Interviewer: The target is an Spx/MgsR family RNA polymerase-binding regulatory protein from a Tissierellia bacterium.

Target sequence: MTRLFCIDRCTTCQAAKKDLKERGVAYDSIDLKTDPPTKEELTRWIKQHPRGIAAFFNTSGILYRELDMKTKRKELSEEELVELLSSEGMLVKRPILEYQGEVIVGYKKEMYEDFFDAK

Starting minibinder: GEEREEMYEFLDNKIEQLKELGYENWSRSEKEAVARRIMNELLRIYPEAEYLEKTFYKYILEDQ

Designer: Every structure and outcome here is a computer prediction, not a measurement.

Interviewer: The first mutant changes the binder's phenylalanine 56 to proline. In helix 3, that ring rests on target Ile62.

Designer: It's a large predicted loss, with no reliable pose. Proline lacks a backbone amide hydrogen, so it probably disrupts the helix.

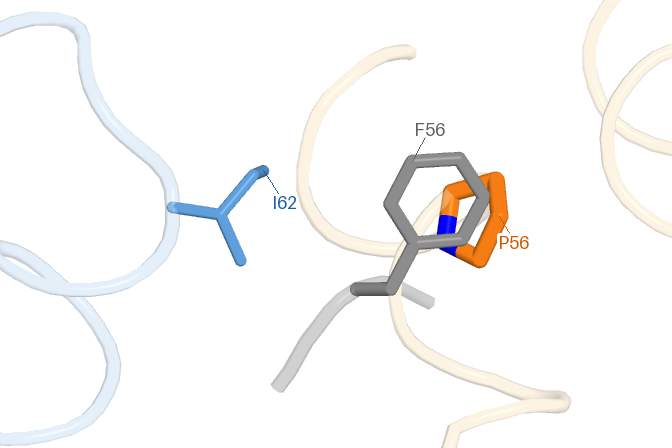
Phenylalanine 56 to proline by target Ile62, with the old side chain gray, the new orange and target residues blue. These views use one predicted model apiece and draw its polar contacts as dashes; a bond that most other predictions lack is treated as absent in the text.

Interviewer: Glutamate 9 to leucine, in helix 1? The glutamate touches target Ile7, hydrogen-bonds to Arg9's backbone and forms a salt bridge with Lys33.

Designer: Predicted binding is about unchanged, so glutamate stays. Leucine lies against target Ile7, Arg9 and Cys10, and that packing may offset the lost polar bonds.

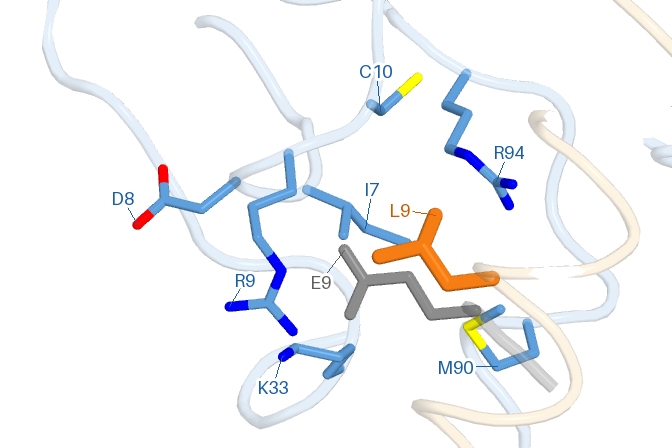
Glutamate 9 to leucine among target Ile7, Arg9, Cys10 and Lys33.

Interviewer: Asparagine 13 to phenylalanine? That helix 1 residue leans on target Arg9.

Designer: This is a predicted gain and becomes the incumbent, the design to beat. The ring also meets Arg9, plausibly giving arginine a broader surface to lie on. Binder Glu16 adds a hydrogen bond to target Thr11's backbone, while binder Glu6 loses its salt bridge with Lys33.

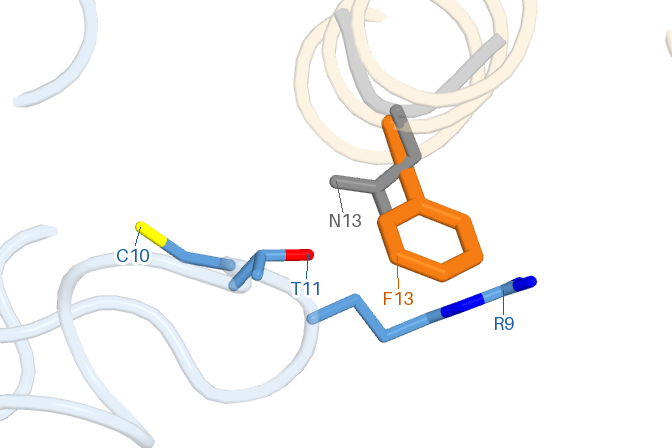
Asparagine 13 to phenylalanine near target Arg9 and Thr11.

Interviewer: Now glutamate 5 to arginine, leucine 11 to glutamate and tyrosine 59 to phenylalanine. On the target, Glu5 touches Lys33 and Met90 near Glu88, and Leu11 touches Ile62. Tyr59 contacts Arg65 and hydrogen-bonds to Ser60's backbone.

Designer: The mutant is predicted to bind far more weakly, and its placement is uncertain. A charge against hydrophobic Ile62 is one suspect, but these swaps can't be separated here.

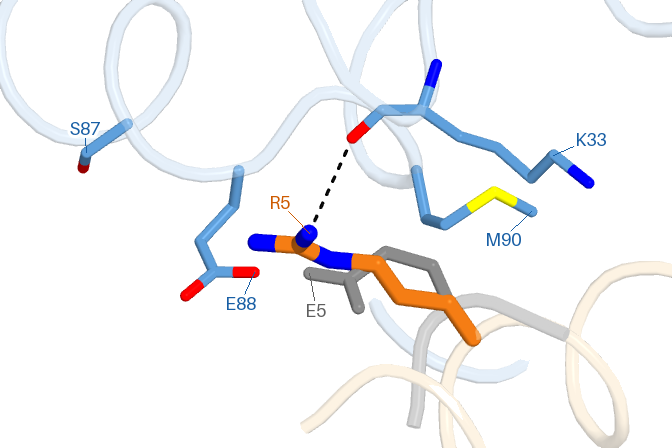
Glutamate 5 to arginine near target Lys33, Glu88 and Met90.

Interviewer: And tyrosine 59 to phenylalanine alone, removing the hydroxyl from helix 3?

Designer: That is predicted to weaken binding. The ring packs against target Ser60, Ile62 and Arg65, but the hydrogen bond is gone, which likely accounts for the cost.

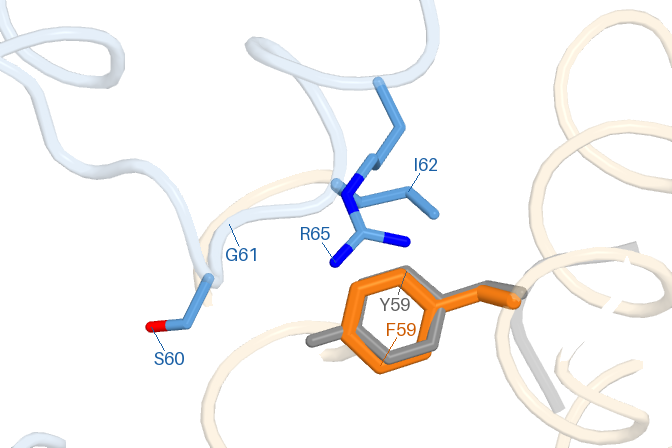
Tyrosine 59 to phenylalanine beside target Ser60, Ile62 and Arg65.

Interviewer: Tyrosine 51 to asparagine? This helix 3 ring lies against target Glu66.

Designer: A much poorer predicted binder, without a dependable pose. One contact hardly explains so much, so the ring may also support the binder's fold.

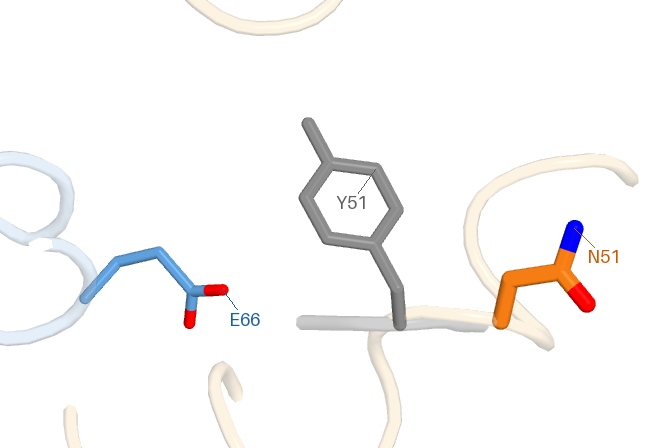
Tyrosine 51 to asparagine, overlaid on the earlier pose by target Glu66.

Interviewer: Arginine 4 to aspartate, where helix 1 makes a salt bridge with target Glu88?

Designer: It's a predicted loss. Aspartate finds no lasting contact, and its negative charge is probably unwelcome near Glu88.

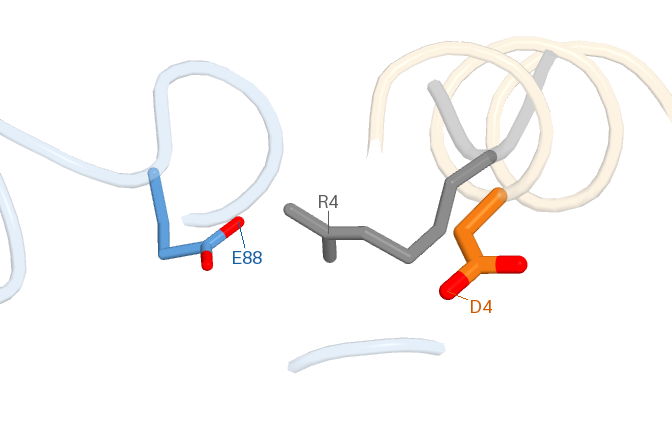
Arginine 4 to aspartate near target Glu88.

Interviewer: Next come isoleucine 15 to asparagine, threonine 55 to tyrosine and tyrosine 59 to serine. Ile15, in helix 1, grazes target Ser60. Thr55, in helix 3, touches target Ile62 and Arg65 and hydrogen-bonds to Glu66, while Tyr59 bonds to Ser60.

Designer: Together they are predicted to weaken binding. Asn15 makes only glancing contact, Tyr55 loses Ile62 and the Glu66 bond, and Ser59 keeps only Arg65. Binder Tyr8 gains a bond to Glu66, but Leu52 loses touch with it. Helix 3 seems to fit less well overall.

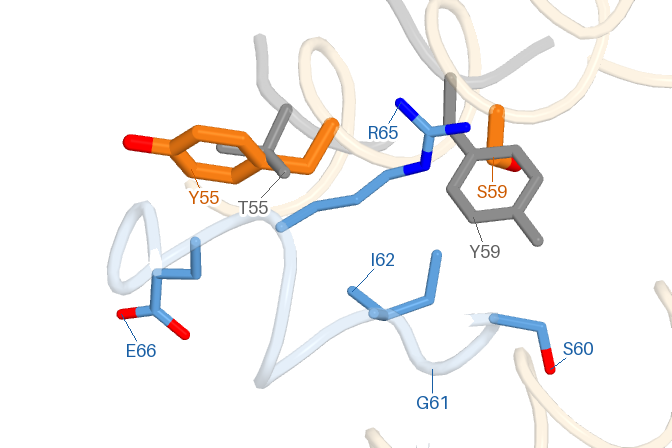
Threonine 55 to tyrosine and tyrosine 59 to serine by target Ser60, Ile62, Arg65 and Glu66.

Interviewer: What about phenylalanine 13 to aspartate, leucine 43 to methionine and threonine 55 to isoleucine? Phe13 sits on target Arg9, Thr55 bonds to target Glu66, and Leu43, in helix 2, has no regular target contact.

Designer: The result is a poorer predicted binder. Asp13 still touches Arg9 and Met43 stays clear, but Ile55 drops Glu66, which binder Tyr8 picks up. Binder Glu16 also lets go of target Thr11. Either loss could contribute.

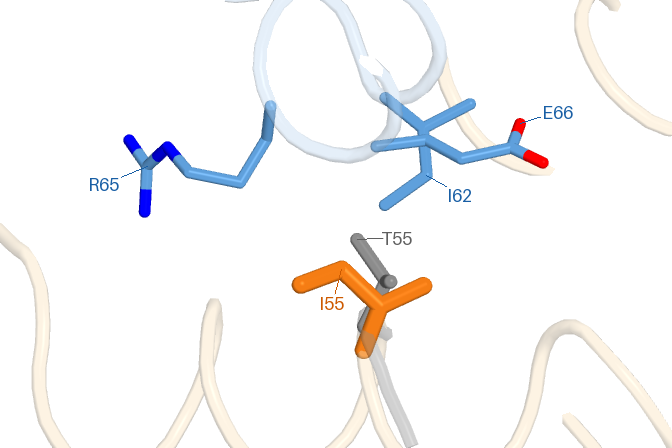
Threonine 55 to isoleucine beside target Ile62, Arg65 and Glu66.

Interviewer: In helix 1, glutamate 5 to aspartate, isoleucine 15 to tyrosine and lysine 19 to serine? Glu5 meets target Lys33 and Met90, and the other two brush target Ser60.

Designer: This mutant is predicted to bind more weakly. Asp5 keeps the same neighbors, Tyr15 still skims Ser60, and Ser19 falls out of contact. Such small contact changes don't explain the result.

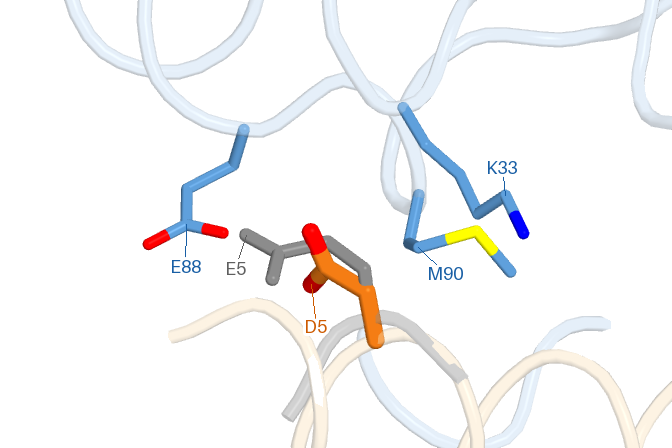
Glutamate 5 to aspartate near target Lys33, Glu88 and Met90.

Interviewer: Isoleucine 15 to proline, at that faint contact with target Ser60?

Designer: The predicted loss is large, and no convincing pose emerges. Proline probably distorts helix 1, which carries much of the interface.

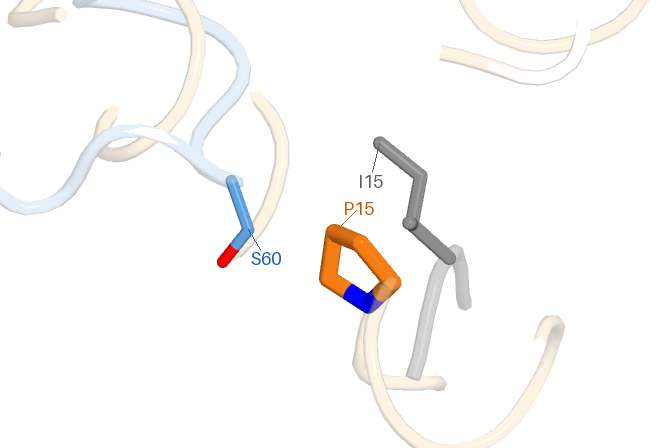
Isoleucine 15 to proline, overlaid on the earlier pose by target Ser60.

Interviewer: Arginine 4 to lysine, threonine 55 to lysine and phenylalanine 56 to methionine? Their target partners include Glu88, Glu66 and Ile62, respectively.

Designer: They are predicted to weaken binding sharply, leaving the pose unresolved. Lys55 might crowd a snug site and repel target Arg65, though no swap is isolated.

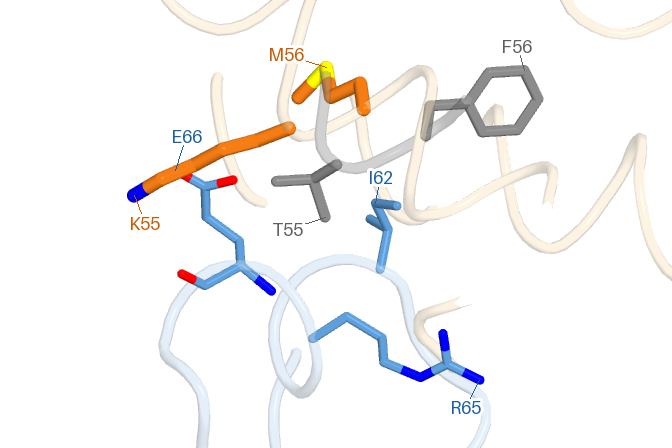
Threonine 55 to lysine and phenylalanine 56 to methionine, overlaid on the earlier pose by target Ile62, Arg65 and Glu66.

Interviewer: Glutamate 5 to aspartate, isoleucine 15 to lysine and glutamate 62 to lysine? The first two lie by target Lys33 and Ser60. The binder's Glu62 is in a loop with no persistent target contact.

Designer: It's a far poorer predicted binder, with no trustworthy pose. The original contacts offer no clear explanation.

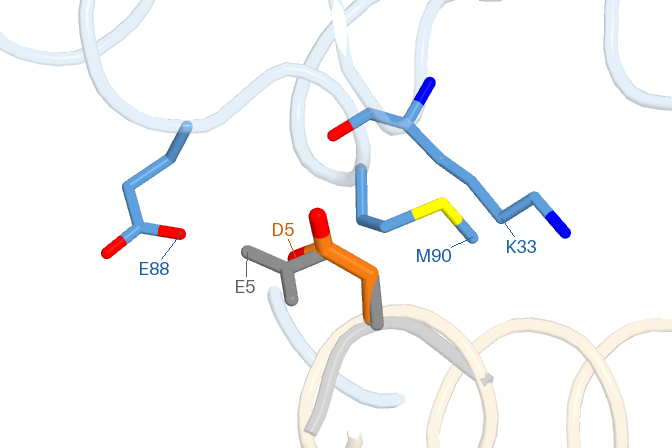
Glutamate 5 to aspartate, overlaid on the earlier pose near target Lys33, Glu88 and Met90.

Interviewer: Leucine 11 to glutamine, where helix 1 presses on target Ile62?

Designer: That alone brings a large predicted loss, and the binder has no well-defined placement. Glutamine is similar in size but polar, suggesting that this spot needs a hydrophobic side chain.

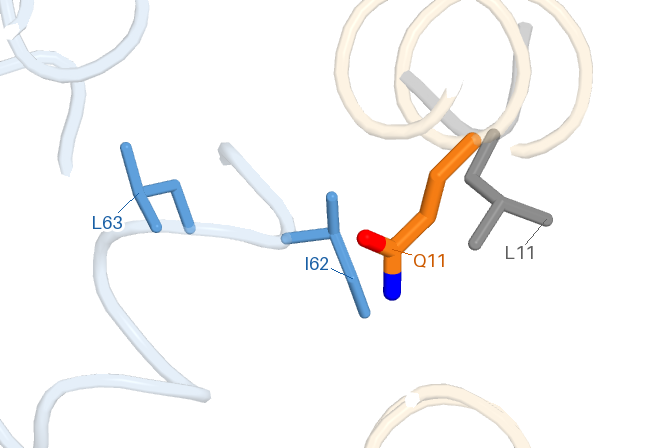
Leucine 11 to glutamine, overlaid on the earlier pose by target Ile62 and Leu63.

Interviewer: Glutamate 2 to arginine, glutamate 5 to alanine and isoleucine 45 to lysine? Glu2 in helix 1 and Ile45 in helix 2 make no sustained target contact. Glu5 touches target Lys33 and Met90, close to Glu88.

Designer: This mutant is predicted to bind more tightly, and all three swaps join Phe13 in the new incumbent. Arg2 grazes target Thr34, Ala5 keeps Lys33, and Lys45 stays off the target. Removing a negative charge near Glu88 may help, but the credit belongs to the set. Binder Arg4 loses its salt bridge, so that bond appears dispensable.

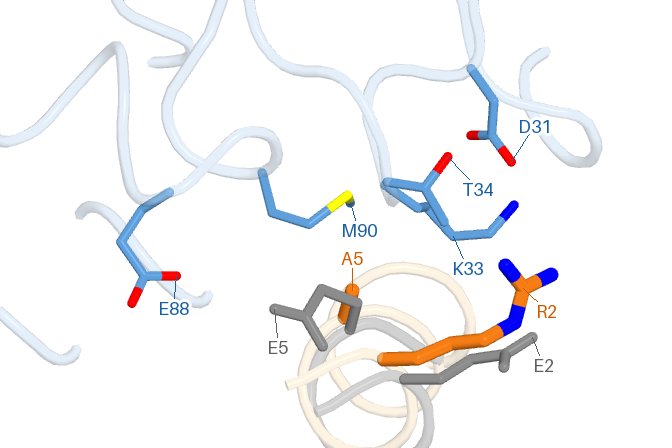
Glutamate 5 to alanine and glutamate 2 to arginine near target Lys33, Thr34 and Glu88.

Interviewer: On this background, tyrosine 59 to phenylalanine? The tyrosine bonds to target Ser60's backbone and also contacts Ile62 and Arg65.

Designer: Again it's a predicted loss. All the packing survives and only the hydrogen bond disappears, strengthening the case for the hydroxyl.

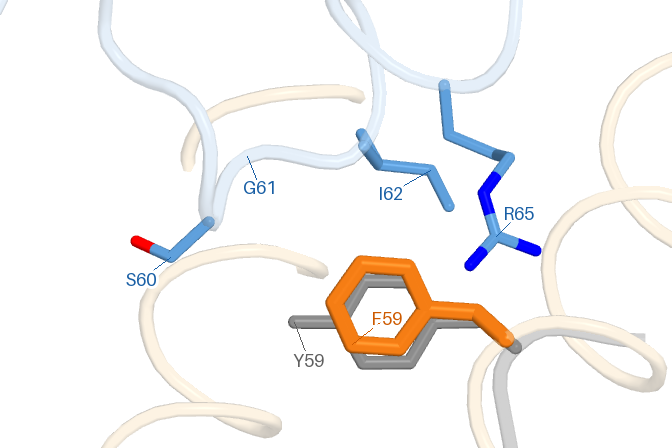
Tyrosine 59 to phenylalanine by target Ser60, Ile62 and Arg65.

Interviewer: Leucine 11 to tyrosine, glutamate 16 to isoleucine and tyrosine 59 to isoleucine? Leu11 covers target Ile62, while Glu16 and Tyr59 hydrogen-bond to target Thr11 and Ser60, respectively.

Designer: These are predicted to weaken binding greatly. Tyr11 still reaches Ile62, but Ile16 loses Thr11 and Ile59 loses Ser60. Giving up both polar anchors probably contributes.

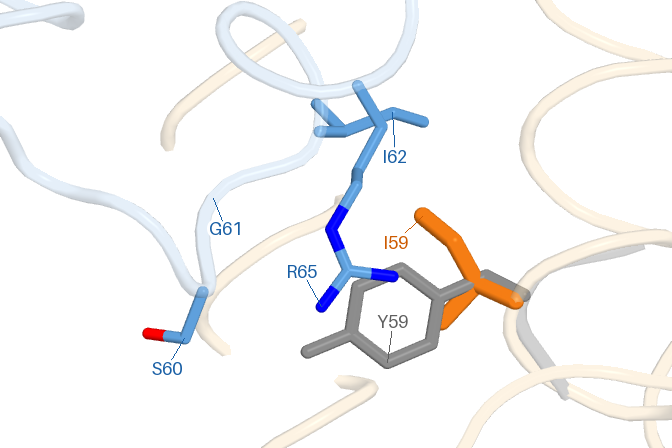
Tyrosine 59 to isoleucine near target Ser60, Ile62 and Arg65.

Interviewer: Phenylalanine 56 to tryptophan, against target Ile62?

Designer: Predicted binding holds about level, so the incumbent stands. Tryptophan only skims Ile62, suggesting that extra bulk is tolerated but adds nothing.

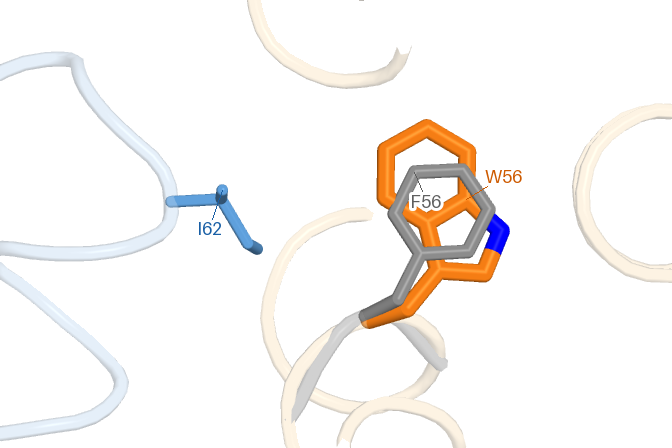
Phenylalanine 56 to tryptophan beside target Ile62.

Interviewer: Which design comes out best overall?

Designer: The one carrying Arg2, Ala5, Phe13 and Lys45. It is a better predicted binder than the start, with a confidently modelled interface.

Final sequence: GRERAEMYEFLDFKIEQLKELGYENWSRSEKEAVARRIMNELLRKYPEAEYLEKTFYKYILEDQ

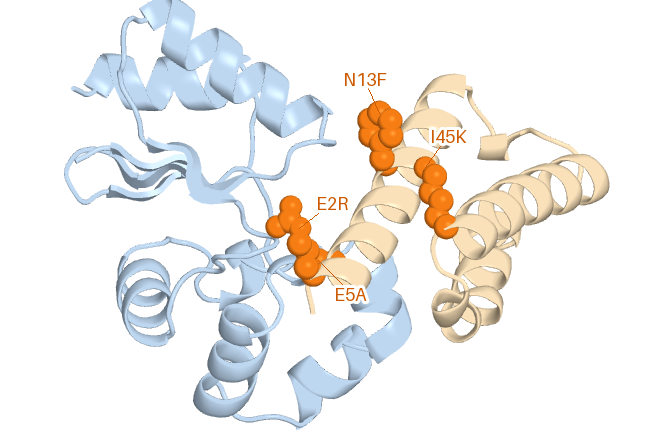
The final complex, with the target pale blue, the binder pale orange and changed side chains as orange spheres.

Interviewer: What does this target want from a binder?

Designer: The predictions favor hydrophobic cover for target Ile62 from binder Tyr8, Leu11 and Phe56. Helix 3 does well with Tyr51 and Thr55 against target Glu66, and with Tyr59's hydroxyl on the target's Ser60 backbone. In helix 1, Phe13 suits target Arg9, Glu16 bonds to target Thr11, and position 9 accepts glutamate or leucine. Asp12 bonds to target Asn58, Ile62 and Arg94, though neither it nor Tyr8 is varied.

The predictions argue against proline in the contacting helices, a polar replacement for Leu11, trading Tyr51 for a small polar residue and removing Tyr59's hydroxyl. More tentatively, they favor keeping acidic side chains away from target Glu88.